Engineer: The target is the flagellar secretion chaperone FliS from Clostridia: MADVNPYQAYLQNTVMMANHKELPALLYDGVLKFLGRAQKAIEAGEVPAAHEALIRAQEIINHLHATLDRNYEISADLAAIYEYCLRRLAEANLKKDAAIVAEVAELIKDLASTWRQAMARVGTNGAASGGS

The starting design is a 78-residue minibinder: QRLLLRLLSEDGDGFGEILQKLYPKPGDEETDRLAARVAEDFARDEDDEESQRLARALAEYVPASRRERRRRERRRRQ

This is the structural model for those sequences.
């Protein structure tokens, strides 16, 4: 009385790997959402709300930084980007400067787009590279 | 900006594989907690269909990740 056939196990494993591949881009979207709240709060003079939104954004970036596998050369580039964003957001929070928040939002948007483009090539082709 | 251009210029076959390895596998408790908090936030944008779709994706990730962790723990104890 079969229970889970091999096809169902294959599909569940494939979905799990796809979600893992997309998780960083979803987290980048979360950062952008919190940065948008921070911009609105700064413009409205709502200092506690701006502080909380910026802290939430920094928590996500810090997690991405802390879980980054440092064995790859590109990891140094990503770590530098995360470190820069964290420093800039700390300054934006201190000065309540929406222009700095917008600067960081553009960087995160570019990361999210780059990540999604790279993952789409892998996910679309399965085992094959993106090719030419 | 230069760092992003460097990432884009390394868009060979290995780039996607390296990106897949940059983050921990499913089952990480801190990642699950973070994902759940972000999903709750996206769910509050009831008028934004894209936020609702993203909230569902994050919400589905968390239970699957937790089930896999518990499954691994049970197998290790047996």
């Amino acid at each position: 009385m079969a229970d889970v056939n091999p096809y169902q196990a294959y599909l569940q494993n494939t979905v799990m790997m796809a979600n893992h591949k997309e998780l960083p881009a979803l987290l980048y979207d979360g950062v952008l959402k919190f940065l948008g709240r921070a911009q609105k709060a700064i413009e409205a003079g709502e200092v506690p709300a701006a502080h909380e939104a910026l802290i939430r954004a920094q928590e996500i970036i810090n997690h991405l930084h802390a879980t980054l596998d440092r064995n790859y050369e590109i990891s140094a580039d990503l770590a530098a980007i995360y470190e820069y964003c964290l420093r800039r957001l700390a300054e934006a929070n201190l000065k309540k400067d929406a222009a700095i928040v917008a600067e960081v939002a553009e960087l995160i948007k570019d990361l999210a787009s780059t990540w999604r483009q790279a993952m789409a090539r892998v996910g679309t082709n399965g085992a094959a590279s993106g090719g030419s | 900006q230069r760092l992003l251009l460097r990432l884009l210029s390394e868009d060979g076959d290995g780039f996607g594989e390296i990106l897949q390895k940059l983050y921990p596998k499913p089952g990480d408790e801190e990642t699950d907690r973070l994902a759940a908090r972000v999903a709750e936030d996206f769910a509050r944008d009831e008028d934004d269909e894209e936020s609702q779709r993203l909230a569902r994706a994050l919400a589905e990730y968390v239970p699957a990740s937790r089930r896999e962790r518990r499954r691994r723990e049970r197998r290790r104890r047996q």

Where does it sit?

Analyst: Across a mostly helical surface. Binder helices 1 and 2 lie against target I74, I81 and the stretch from D110 to R121, while helices 3 and 4 meet target N19 to R37 and R56 to H63. All structures and outcomes here are computed predictions, with no experimental check.

Engineer: Take D11N/L34K. Binder D11, in a loop, forms a salt bridge with target R121, and L34 in helix 3 rests on target I60 and H63. Is binding worse or better?

Analyst: Far worse, by prediction, with no reliable pose. Losing the ion pair or pushing a charge against isoleucine could each be responsible.

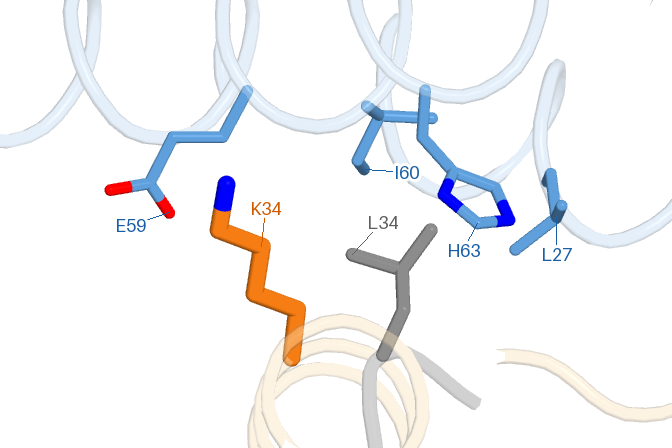
L34K, overlaid on the earlier pose near target L27, E59, I60 and H63, with the old side chain gray, the new one orange and target residues blue. Throughout, dashed lines are the polar contacts of just the one model drawn; the text follows the consensus of the predictions, so the two can differ.

Engineer: What verdict would you give R37H/D45E? Binder R37 pairs with target E59 but sits near the like-charged target R56. Loop residue D45 has no stable contact.

Analyst: Neutral; predicted binding is flat. H37 packs and hydrogen-bonds with target R56, and E45 pairs with target R37. The E59 bridge and some helix 1 contacts disappear, so gains and losses may cancel.

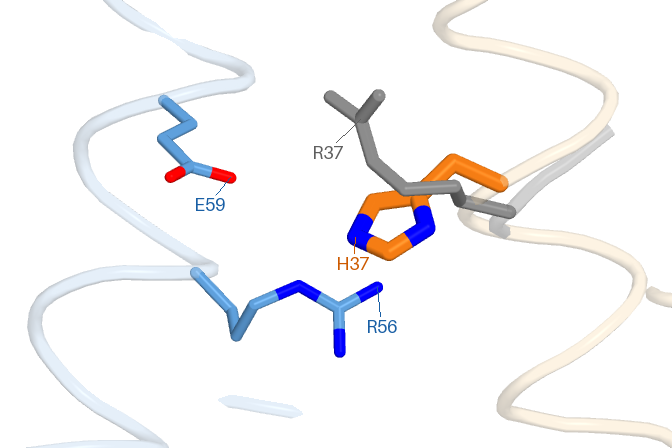
R37H beside target R56 and E59.

Engineer: Binder V38, in helix 3, leans on target I60. Does V38A disrupt association?

Analyst: No, modelled association is about the same. Alanine only grazes target R56, so the valine's contact probably contributes little.

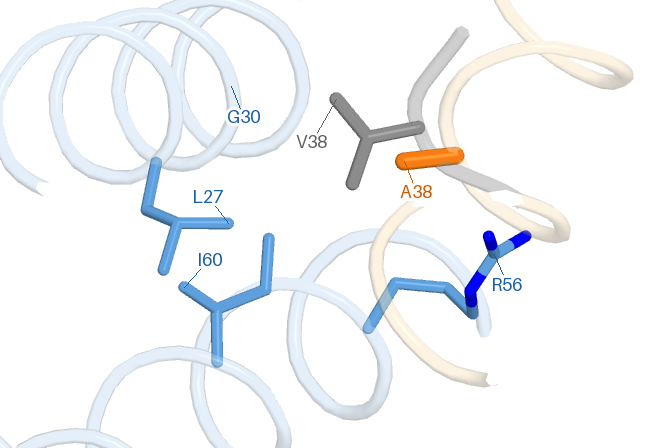
V38A with target L27, G30, R56 and I60.

Engineer: Classify D11L/P24E/R37A/L58V. Binder D11 and R37 bridge to target R121 and E59, loop residue P24 touches target T67, and L58 in helix 4 touches target L26.

Analyst: Detrimental to predicted affinity, and the pose is uncertain. Removing those charges, loosening the loop or shortening L58 might each hurt. We keep the starting design.

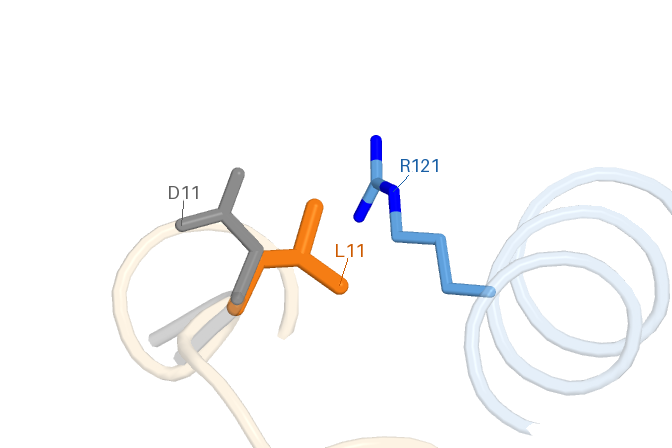
D11L near target R121.

Engineer: Does L7M/L58M weaken binding? Binder L7, in helix 1, contacts target I74, and L58 contacts target L26.

Analyst: No, predicted binding looks unaffected. The methionines keep those partners, with M7 adding target L78 and M58 adding target L27. One flexible hydrophobic side chain seems to serve as well as another here.

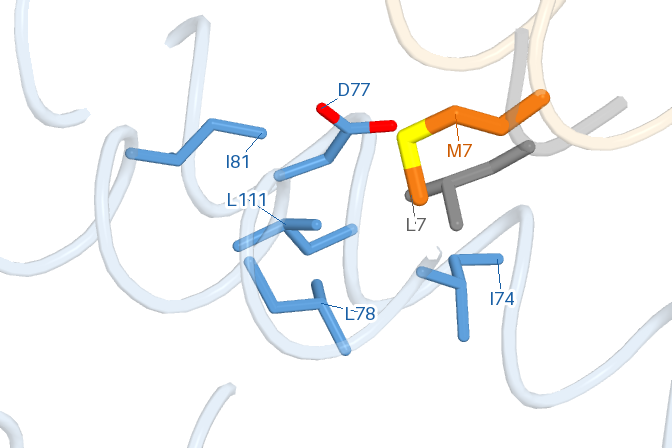
L7M among target I74, D77, L78, I81 and L111.

Engineer: Consider K21P/Y23F/K25A/V38T. Binder K21 lies on target Y72, and Y23 hydrogen-bonds to target Y82 while touching target P24, L64 and W115. Binder K25 brushes target H20, and V38 meets target I60. Worse or better?

Analyst: Neither, as modelled. P21 touches target D69 and Y72, and F23 settles among target H20, K21, P24, W115 and M119. A25 and T38 touch little. The tyrosine's hydroxyl appears dispensable, though other changes could be compensating.

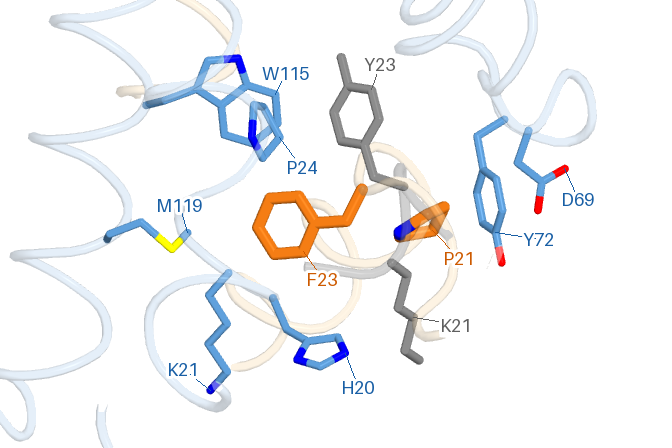
Y23F and K21P with target H20, K21, P24, D69, Y72, W115 and M119.

Engineer: Your verdict on L8E/D11E/F42W/L58A? Binder L8 sits on target T114, D11 pairs with target R121, F42 in helix 3 covers target G30 and K33, and L58 meets target L26.

Analyst: Strongly unfavourable; predicted binding drops and no dependable pose emerges. Charging a packing residue, crowding the surface at target G30 and trimming L58 are all plausible causes.

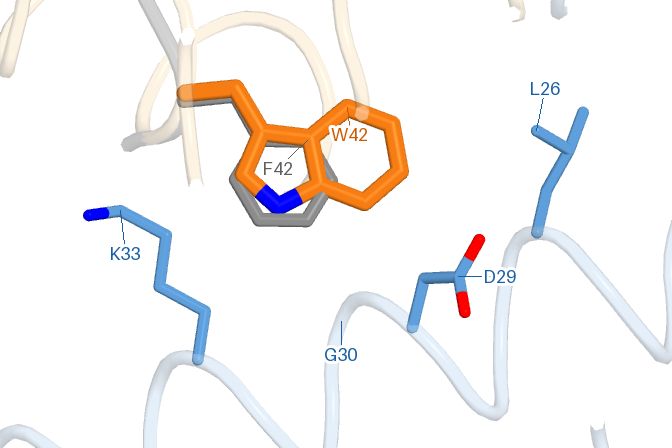
F42W near target L26, D29, G30 and K33.

Engineer: Does L3M/Q20D/P26N/L58Q disrupt association? Binder L3, Q20, P26 and L58 touch target I81, M119, H20 and L26, respectively.

Analyst: Yes, severely in the prediction, which cannot place the binder with confidence. Aspartate beside methionine and glutamine beside leucine look like poor matches, but neither is isolated.

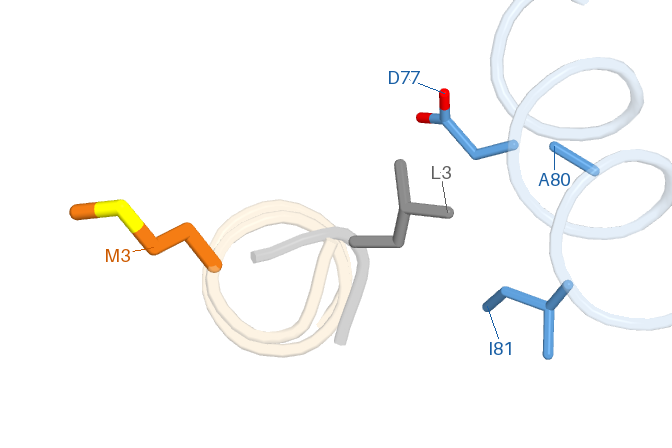
L3M, overlaid on the earlier pose, with target D77, A80 and I81.

Engineer: How would you classify L7V/Y23W? Binder L7 touches target I74, and Y23 lies against target P24, L64 and W115, with its hydrogen bond to target Y82.

Analyst: Neutral for predicted affinity. V7 still reaches target I74. W23 hydrogen-bonds to target H20 and packs against target L23, P24, L27 and L64. This spot seems to accept different aromatic rings, and the starting design remains the best design so far.

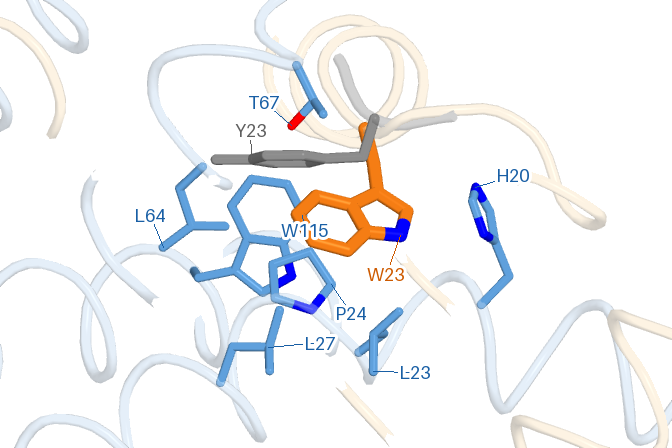
Y23W among target H20, L23, P24, L27, L64, T67 and W115.

Engineer: Binder D41, in helix 3, touches target F34 and forms salt bridges with target R37 and R56. Does D41Q weaken binding?

Analyst: No, it is predicted to strengthen it. Q41 packs against target F34 and R56 and makes a backbone hydrogen bond with target R37. Binder Y23 also gains contacts along target L64, T67 and L68. Exposed salt bridges often yield little after shedding water, so a longer, neutral side chain may simply fit better. D41Q is carried forward.

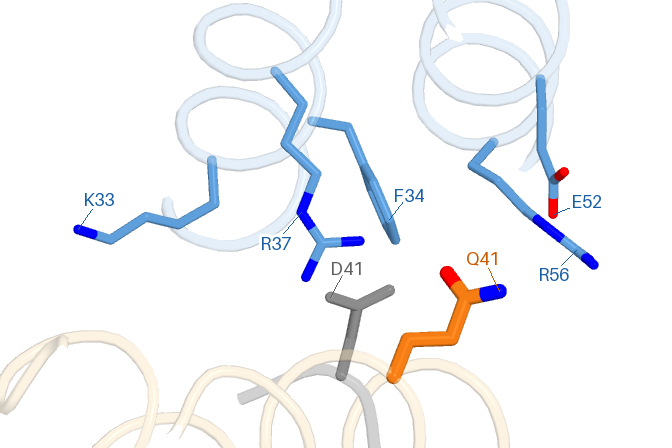
D41Q with target K33, F34, R37, E52 and R56.

Engineer: On that background, take R2G/L19Y/Q20L/L34F. Binder R2 has no lasting contact. In helix 2, L19 touches target W115 and M119, and Q20 touches target K21 and M119. L34 meets target L27, I60 and H63. Worse or better?

Analyst: Better, by prediction. Y19 packs against target L78, T114 and W115 and hydrogen-bonds to target Y28 and the backbone of target L111. L20 covers target W115, A118, M119 and V122. F34 keeps the leucine's partners and adds target E59, while G2 stays free. Fuller burial of hydrophobic surface is the likely reason, though the credit is shared. This becomes the best design so far.

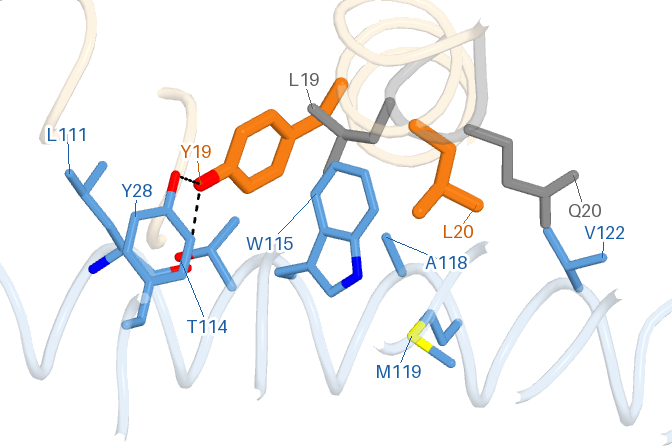
L19Y and Q20L with target Y28, L111, T114, W115, A118, M119 and V122.

Engineer: What verdict for K21A/T31N? Binder K21 rests on target Y72, and T31 in helix 3 now just packs on target H63.

Analyst: Favourable; predicted binding goes up. A21 makes a backbone-to-backbone hydrogen bond with target D69, and N31 hydrogen-bonds to target H63 and touches target L23. The pose shifts, bringing binder F15 onto target Q117 and A118 and costing Y19 its bond to target Y28. The gain may come from this reseating as much as from either side chain. Both substitutions stay.

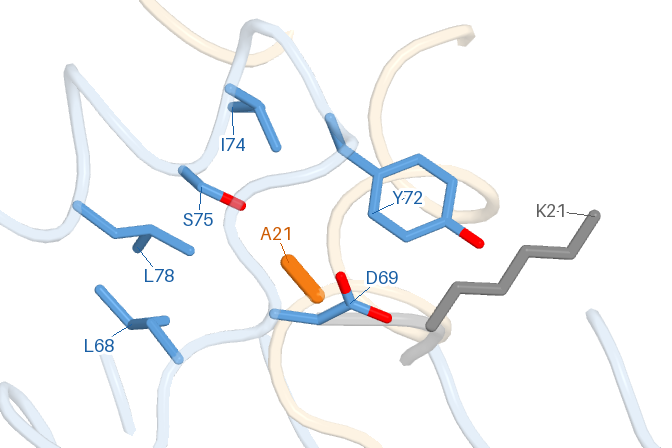
K21A near target L68, D69, Y72, I74, S75 and L78.

Engineer: Does L4M/L5Q disrupt association? In helix 1, binder L4 contacts target D110 and L111, while L5 has no regular partner.

Analyst: No, computed association is essentially unaffected. M4 keeps the same partners and Q5 stays off the target, which probably explains the tie. Neither is kept.

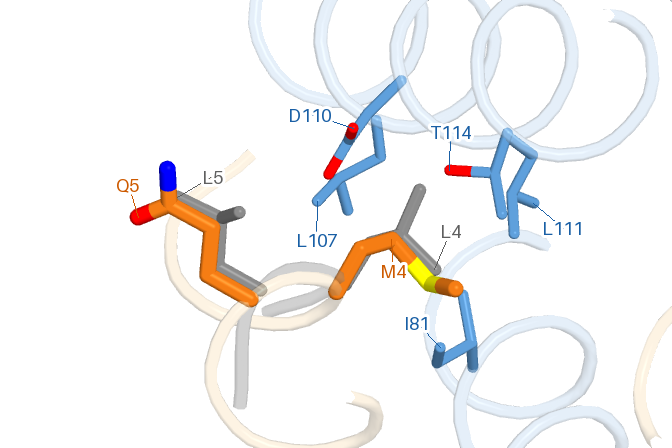
L4M and L5Q with target I81, L107, D110, L111 and T114.

Engineer: Classify G2D/I18L/N31A/Q41E. Binder G2 skims target D110, I18 touches target I74 and T114, N31 bonds to target H63, and Q41 lies along target R56.

Analyst: Strongly detrimental to predicted affinity. D2 makes no stable contact, and A31 loses the hydrogen bond. Yet L18 adds target L78 and W115, and E41 forms a salt bridge with target R56, so the contacts don't explain so large a fall. The lost bond and the return of an acid at 41 are suspects only.

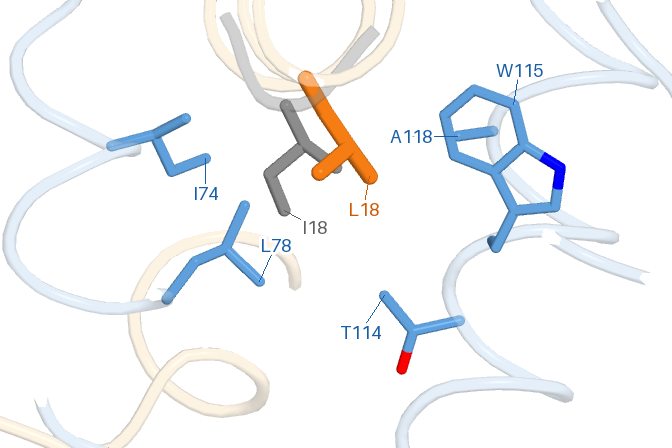
I18L among target I74, L78, T114, W115 and A118.

Engineer: Binder R44, at the end of helix 3, has no consistent target contact. Does R44E weaken binding?

Analyst: No, predicted binding is about level. E44 hardly reaches target R56, probably too peripheral for the charge reversal to matter. We keep arginine.

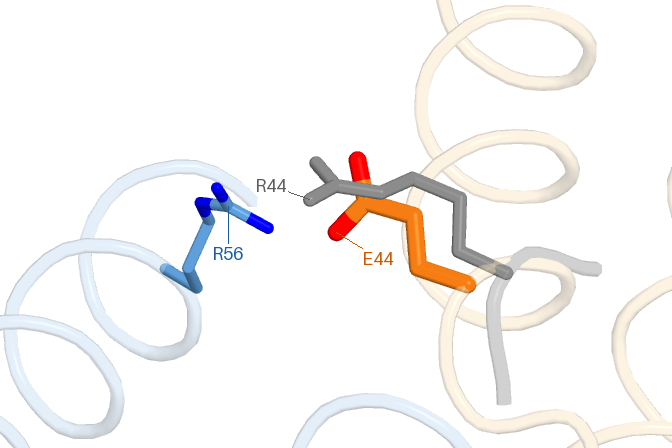
R44E near target R56.

Engineer: Binder F42 now spans target G30, K33, F34 and R37. Is binding worse or better with F42L?

Analyst: Worse, in the prediction. Leucine retains target K33 and F34 but loses G30 and R37. Glycine leaves a hollow on a helix surface, which the flat ring probably fills better. F42 stays.

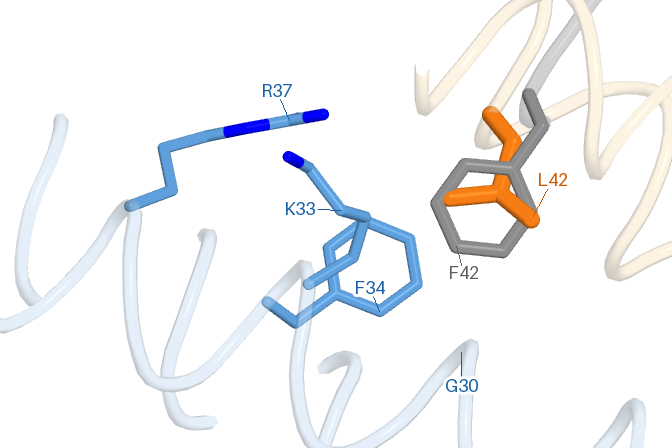
F42L against target G30, K33, F34 and R37.

Engineer: Which design comes out best overall?

Analyst: The one carrying R2G/L19Y/Q20L/K21A/T31N/L34F/D41Q. It is predicted to bind far better than the start, with a confidently modelled interface: QGLLLRLLSEDGDGFGEIYLALYPKPGDEENDRFAARVAEQFARDEDDEESQRLARALAEYVPASRRERRRRERRRRQ

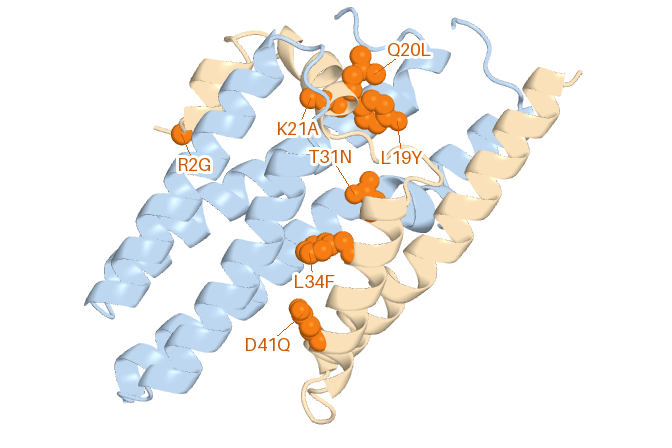
The final complex, with the target pale blue, the binder pale orange and side chains that differ from the start as orange spheres.

Engineer: So what does this target want from a binder?

Analyst: The predictions favour broad hydrophobic and aromatic coverage. In the final pose, binder F15, I18, Y19 and L22 cover the region of target I74, L78 and T114 to V122, while L20 has moved onto target Y72. Binder L3, L4 and L7 add nonpolar packing, with methionine tolerated at 4 and 7. Binder F34 lies over target L27, I60 and H63, and L54, A57 and L58 line target L26 to K33.

Single substitutions give the firmest preferences: phenylalanine over leucine at binder 42, and glutamine over aspartate at 41. Less certainly, the predictions favour alanine at 21, whose backbone meets target D69, and asparagine at 31 for target H63. Position 23 accepts several aromatics, and 38 and 44 look permissive.

They argue against charged residues at packing positions such as binder 8, 20 and 34, and against a smaller or polar residue at 58, though those changes only appear in combinations. Every variant altering binder D11 also fares worse, but that residue is never changed alone and is outside the final interface. Added salt bridges bring no predicted gain in the variants that make them, so close packing is the better guide.